# Nanobody variants against the NF-κB p105 death domain

The target was the death domain of human NF-κB p105 (NFKB1, UniProt P19838).

Target sequence: QGDMKQLAEDVKLQLYKLLEIPDPDKNWATLAQKLGLGILNNAFRLSPAPSKTLMDNYEVSGGTVRELVEALRQMGYTEAIEVIQAAS

Starting nanobody, numbered sequentially along the chain: AVQLQASGGGFVQPGGSLRLSCAASGFTFSSYIMAWFRQAPGKEREFVSAISGSGDINWYADSVKGRFTISRDNSKNTVYLQMNSLRAEDTATYYCAAKPDSTYYYYYDYWGQGTQVTVSS

In silico complex, binder last:
């Protein structure tokens, strides 16, 4: 439990949309910082799909859903947490 | 006023090469990500490539990887796209675009007028 591979593709697509908004606190760059991937933000910014690129990197490095939810909680991003939790 | 002036398009045979240029003014060029997009008639605009403000990191769409090379010359405020092994499906209007290298948003702030590339036998 907690493996990013276990999130359905449609859940991931909803998360990408929620992270691709012009909000100074609730965005992919802030999430990357919370997940310890902030040093890669310069590369993610070049991607045509920054939040997908971030999440793919997080998954490949063994990131967990539990850590993802905790990062989103620290950001106050309740809507994103609800998208993940609804996928049971 | 910000201006992005793309040039270098033209007619070329399949397998041929073209080099696009985009001259920029009105902002601190080295602080901006530069990118190329393209749009064929009846299709949506698609990402082609991007390069960091310093020029040390770049990104390519899968469809052009290995054939196109993005570069920049910050002393000339110009970004380039070297297009090799051109195919008919590369026919499009090519647009350069710019956004600050420090932003968190995905969209580009400034857009050029475009330059036409036509690949036909």
């Amino acid at each position: 439990q907690g493996d990013m591979k276990q999130l359905a593709e449609d859940v991931k697509l909803q998360l990408y949309k929620l992270l691709e908004i012009p909000d100074p606190d609730k965005n992919w760059a802030t999430l990357a910082q919370k997940l310890g991937l902030g040093i890669l933000n310069n590369a993610f910014r070049l991607s045509p799909a920054p939040s997908k690129t971030l999440m793919d990197n997080y998954e490949v490095s063994g990131g967990t859903v539990r850590e993802l939810v905790e990062a989103l909680r620290q950001m106050g991003y309740t809507e994103a947490i609800e998208v993940i939790q609804a996928a049971s | 006023a910000v201006q992005l002036q793309a040039s270098g398009g033209g007619f070329v045979q399949p397998g041929g090469s073209l080099r696009l240029s985009c001259a920029a003014s009105g902002f601190t060029f080295s602080s901006y990500i530069m990118a190329w997009f393209r749009q064929a008639p009846g299709k949506e605009r698609e990402f082609v490539s991007a390069i960091s403000g310093s020029g040390d990191i770049n990104w390519y769409a899968d469809s052009v990887k290995g054939r196109f090379t993005i570069s920049r010359d910050n002393s000339k405020n110009t970004v380039y796209l070297q297009m090799n092994s051109l195919r008919a499906e590369d026919t499009a209007t090519y647009y350069c675009a710019a956004k600050p290298d420090s932003t968190y948003y995905y969209y580009y702030d400034y857009w050029g007028q475009g330059t036409q590339v036509t690949v036909s036998s």

The structures and the changes in binding described here were all predicted, and none was measured.

## The CDR2 face and CDR3 position 106

The first variant combined A to T at position 50 with W to K at position 59, both in the binder's CDR2. It was predicted to bind far worse than the start, which remained the incumbent (the best design so far). A50 had rested against target L46, while W59 had covered target L46, S47, P48 and T53. The edited binder could not be placed reliably, so there were no new contacts to inspect. Trading a broad ring for a flexible, charged chain could have been costly, as could adding a branch at position 50, but the two effects were not separable.

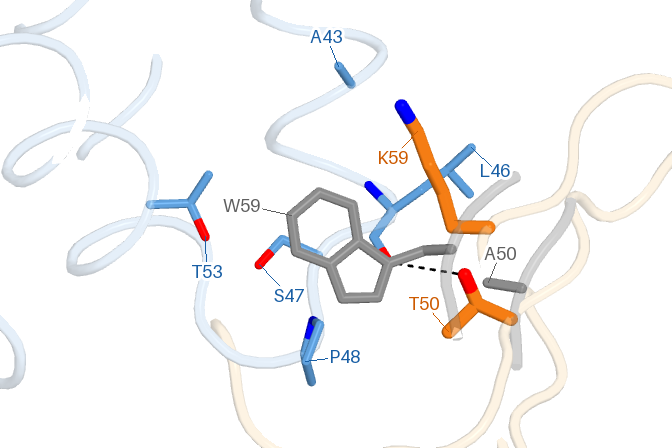
W to K at position 59 and A to T at position 50, with old side chains gray, new ones orange, and target A43, L46, S47, P48 and T53 blue. Dashes in these pictures mark polar contacts in a single prediction; only those that persist from model to model count as bonds in the text.

A to M at position 50, made alone, underperformed by a wide margin in silico and was dropped. Alanine's methyl group had touched target L46, whereas methionine gave no trustworthy model of the complex. A plausible reading was that this spot had too little room for a long side chain, even a hydrophobic one.

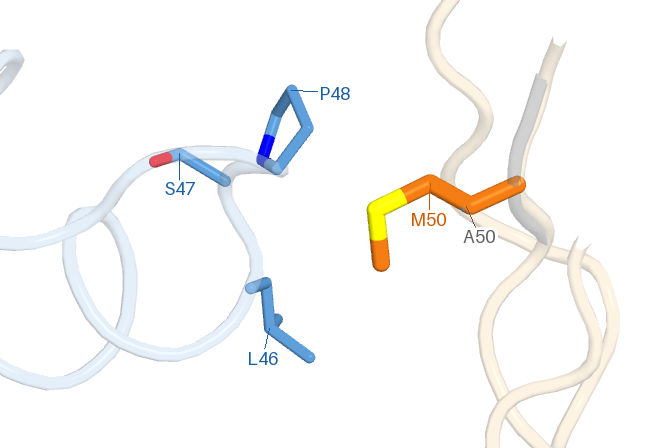
A to M at position 50, with the old binder laid onto the new pose beside target L46, S47 and P48.

The next variant paired A to S at position 50 with Y to K at position 106, in CDR3. It was expected to be a stronger binder and became the incumbent. Where alanine had only leaned on target L46, serine hydrogen-bonded to that residue's backbone, adding a polar group with little extra bulk. Y106 had lain against target E20; lysine kept that contact, formed a salt bridge with the glutamate and reached target P50. Either edit could have supplied the gain, and neither was tested alone.

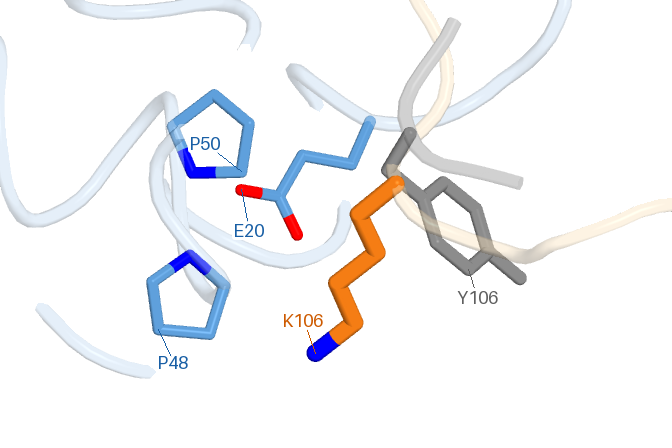
Y to K at position 106, with target E20, P48 and P50.

## Position 57 and the CDR3 loop

I to L at position 57, in CDR2, was predicted to be harmless but no improvement, so the incumbent stood. Isoleucine had contacted target N42 and L46, and leucine met only N42. That suggested the contact with L46 from this position mattered little.

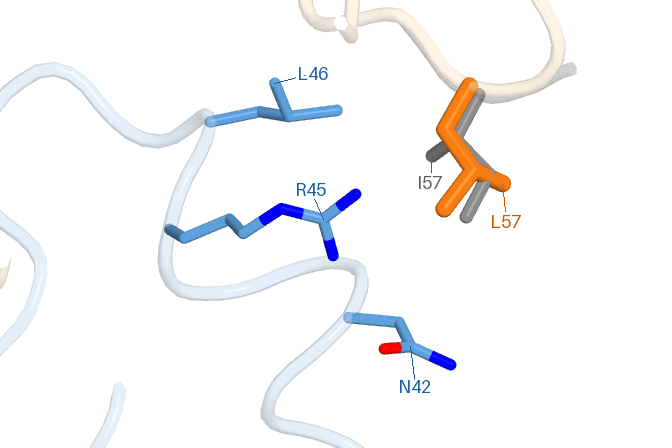
I to L at position 57, with target N42, R45 and L46.

Y to Q at position 104, in CDR3, performed about level with the incumbent in silico and was not kept. Tyrosine had lain against target N27 and A29, with a backbone hydrogen bond to target W28. Glutamine only grazed target P22, P24 and N27, and binder W59 lost touch with target P48. However, binder T103 picked up target W28 and R45, so an adjustment of the loop may have offset the losses.

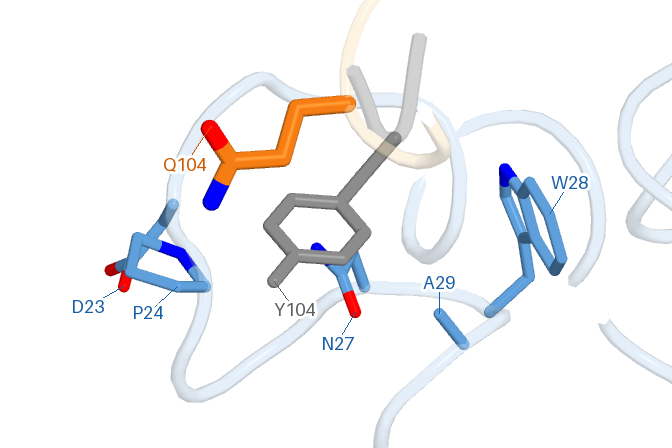
Y to Q at position 104, with target D23, P24, N27, W28 and A29.

I to F at position 57 was predicted to bind about as well as the incumbent, which stayed in place. Like leucine, phenylalanine retained target N42 and let go of L46. An aromatic ring by itself apparently offered no advantage beside the polar asparagine.

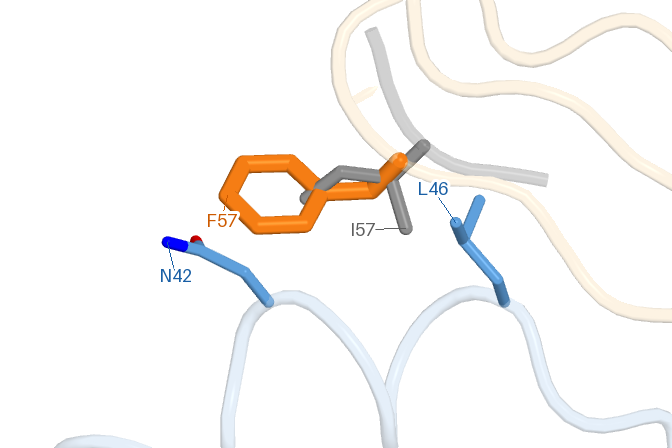
I to F at position 57, with target N42 and L46.

I to Y at position 57 was predicted to be helpful and was carried forward with S50 and K106. Tyrosine preserved isoleucine's contacts with target N42 and L46 and added a hydrogen bond to N42. Since phenylalanine had made no difference, the hydroxyl was the likely source of the gain. It can donate or accept a hydrogen bond, which makes it a good partner for an asparagine.

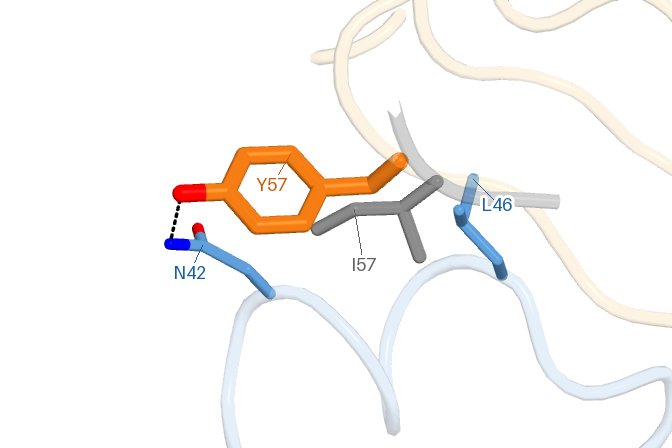
I to Y at position 57, with target N42 and L46.

Y to M at position 105, in CDR3, was predicted to be neutral, and the incumbent kept its tyrosine. Y105 had only brushed target E20, while methionine settled along E20, I21 and P22. Binder Y104 gained packing and a hydrogen bond with target R45, and binder K106 recovered its salt bridge to target E20, which had lapsed in the incumbent. Against that, binder Y57 lost its hydrogen bond to target N42. These changes may have cancelled out; a busier interface did not translate into better predicted binding.

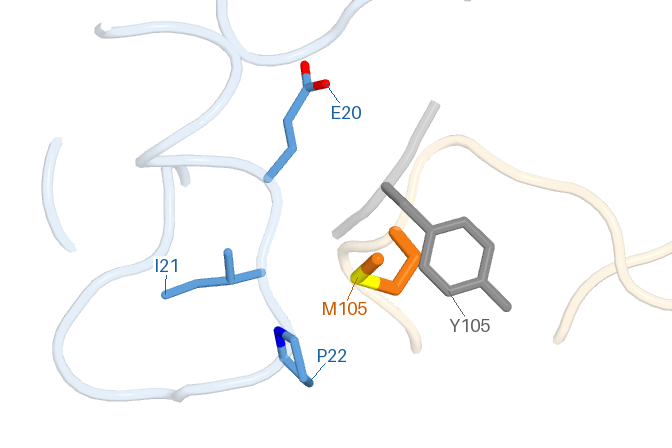
Y to M at position 105, with target E20, I21 and P22.

D to Q at position 101, also in CDR3, outperformed the incumbent in silico and replaced it. Aspartate had been in only marginal contact with target R45, whereas glutamine made a backbone hydrogen bond to it. Binder Y57 meanwhile slipped off target L46. Removing a negative charge near an arginine might look unpromising, but the aspartate had not formed a salt bridge there. A backbone bond does not require glutamine, and D101 had made one in the starting design, so the benefit may have come indirectly through the loop's shape.

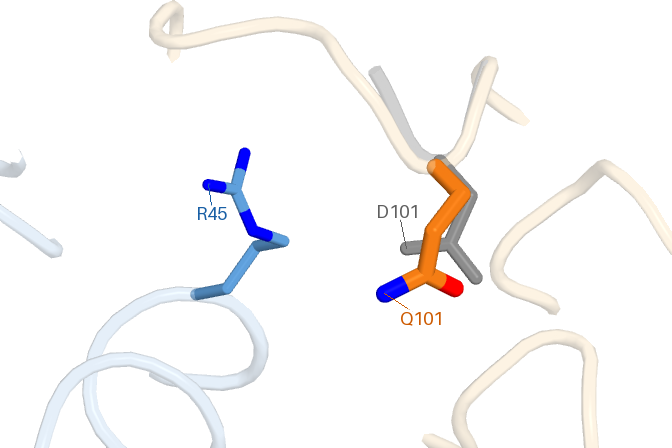
D to Q at position 101, with target R45.

## The side chains facing target L46 and W28

W to T at position 59 was expected to be a weaker binder than the incumbent and was set aside. Tryptophan had spanned target A43, L46, S47, P48 and T53, of which threonine reached only L46. Binder Y104 also lost target E20, and binder K106 lost target A49. A new backbone hydrogen bond from binder S102 to target R45 evidently did not compensate. Threonine was probably too small to cover this patch.

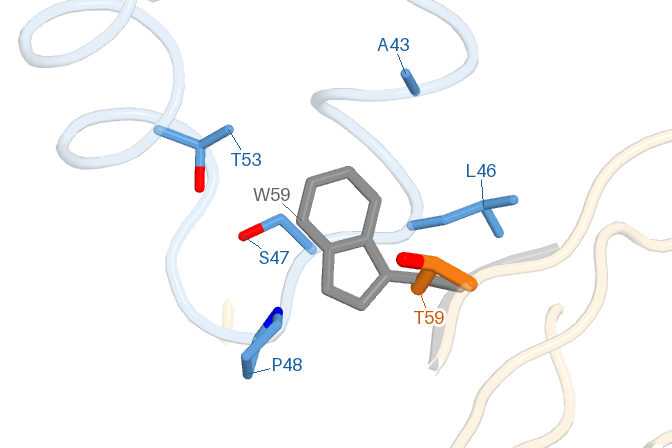
W to T at position 59, with target A43, L46, S47, P48 and T53.

Y to H at position 104 was predicted to be very harmful, so tyrosine stayed. Histidine retained contact with target N27 and W28, including the backbone hydrogen bond to W28, and added a hydrogen bond to target R45. It gave up target E20 and A29, however, and binder Q101 lost its backbone bond to R45. Elsewhere, binder Y57 regained target L46, and binder K106 moved from target A49 to E20 and P50.

Disturbing the arrangement around R45 may have contributed, but the contacts did not explain so large a drop. Nor was losing tyrosine a sufficient reason, since glutamine had been tolerated here in an earlier incumbent.

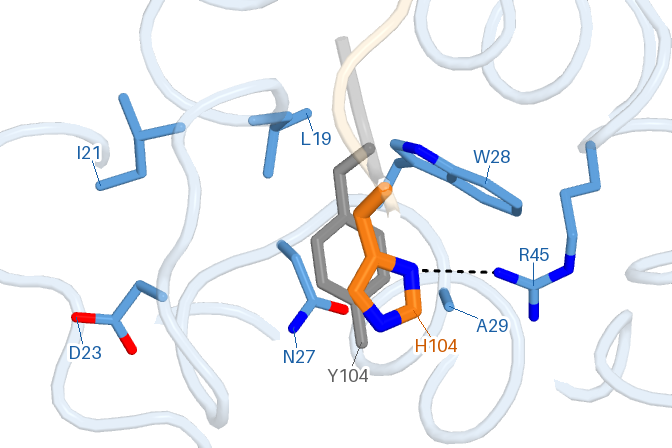
Y to H at position 104, with target L19, I21, D23, N27, W28, A29 and R45.

I to L at position 33, in CDR1, underperformed in silico and was not adopted. Both isomers sat against target R45 and L46, so the visible differences lay elsewhere. Binder Y57 lost its hydrogen bond to target N42, W59 lost target A43, and Y104 lost target E20. In return, Y57 touched target L46 and K106 reached target E20 and P50. Moving the side chain's branch point may have changed how the whole binder was seated.

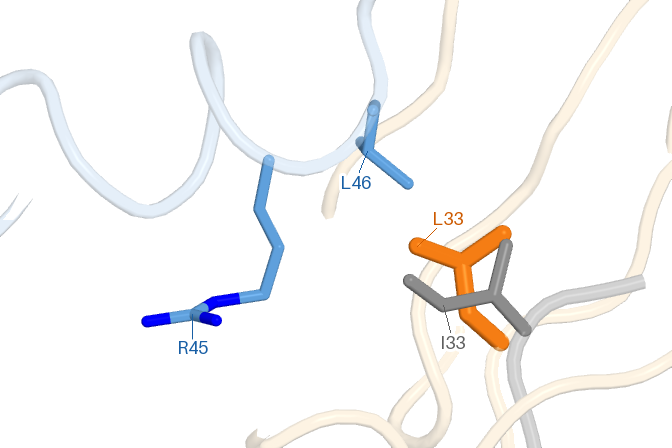
I to L at position 33, with target R45 and L46.

W to Y at position 59 was predicted to be harmless, with no gain to displace the incumbent. Tyrosine covered target A43, L46, S47 and P48, missing only T53 from tryptophan's footprint, and binder S102 gained a backbone hydrogen bond to target R45. The contact with T53 therefore seemed dispensable in this setting.

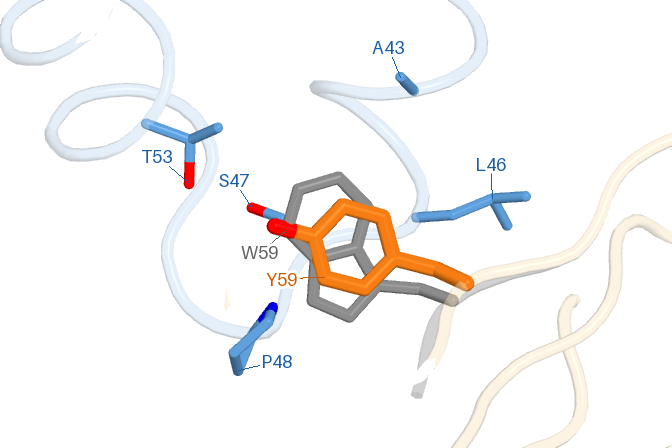
W to Y at position 59, with target A43, L46, S47, P48 and T53.

W to F at position 59 was predicted to bind worse, and tryptophan was retained. Phenylalanine held target L46, S47 and P48 but reached neither A43 nor T53. As with threonine, binder Y104 lost target E20 and binder K106 lost target A49. Aromaticity alone thus appeared insufficient. The longer reach of tryptophan and tyrosine, or their polar groups, may have made the difference.

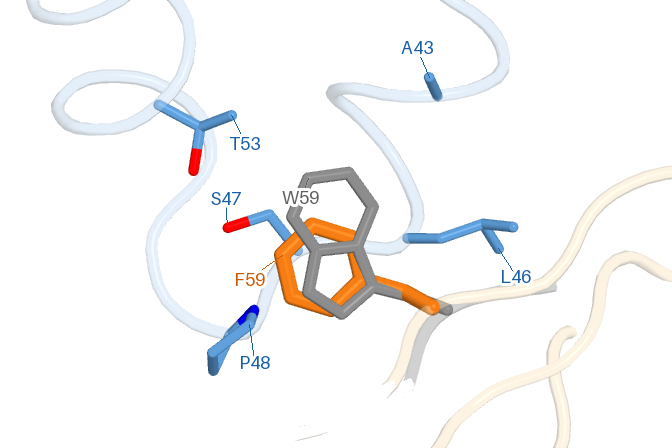
W to F at position 59, with target A43, L46, S47, P48 and T53.

## The interface as a whole

The best design carried A to S at position 50, I to Y at position 57, D to Q at position 101 and Y to K at position 106. It was predicted to bind far better than the start, and its interface was modelled with confidence.

Final sequence: AVQLQASGGGFVQPGGSLRLSCAASGFTFSSYIMAWFRQAPGKEREFVSSISGSGDYNWYADSVKGRFTISRDNSKNTVYLQMNSLRAEDTATYYCAAKPQSTYYKYYDYWGQGTQVTVSS

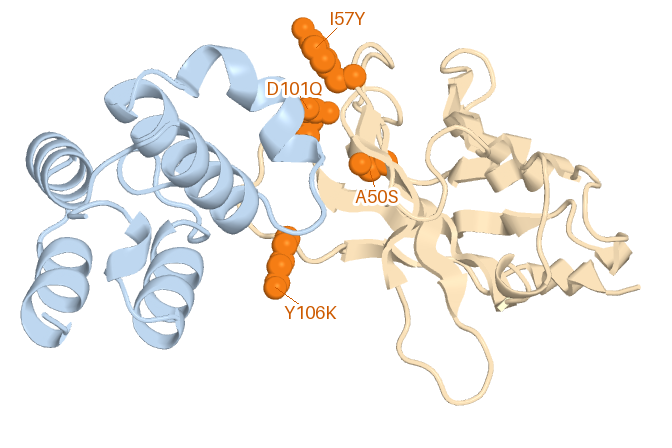
The whole final complex, with the target pale blue, the binder pale orange and the side chains that differ from the start as orange spheres.

The predictions favored a binder that closely surrounded the target's R45 to P48 stretch. Binder I33 met R45 and L46, S52 touched L46, and framework F47 rested on P48. Position 50 did best with a small side chain, serine, able to bond to the backbone of target L46. Position 59 called for tryptophan or tyrosine, and position 57 for a tyrosine that could hydrogen-bond to target N42.

In CDR3, the favored arrangement had backbone hydrogen bonds from Q101 and T103 to target R45, and from Y104 to target W28, with Y104 also lying against target E20, N27 and A29. K106 ended up touching only target A49, so its intermittent salt bridge was not an established requirement.

The models argued against methionine at position 50, threonine or phenylalanine at 59, the pairing of T50 with K59, leucine at 33 and histidine at 104. Several of those looked conservative on paper, yet came with lost contacts in other parts of the interface.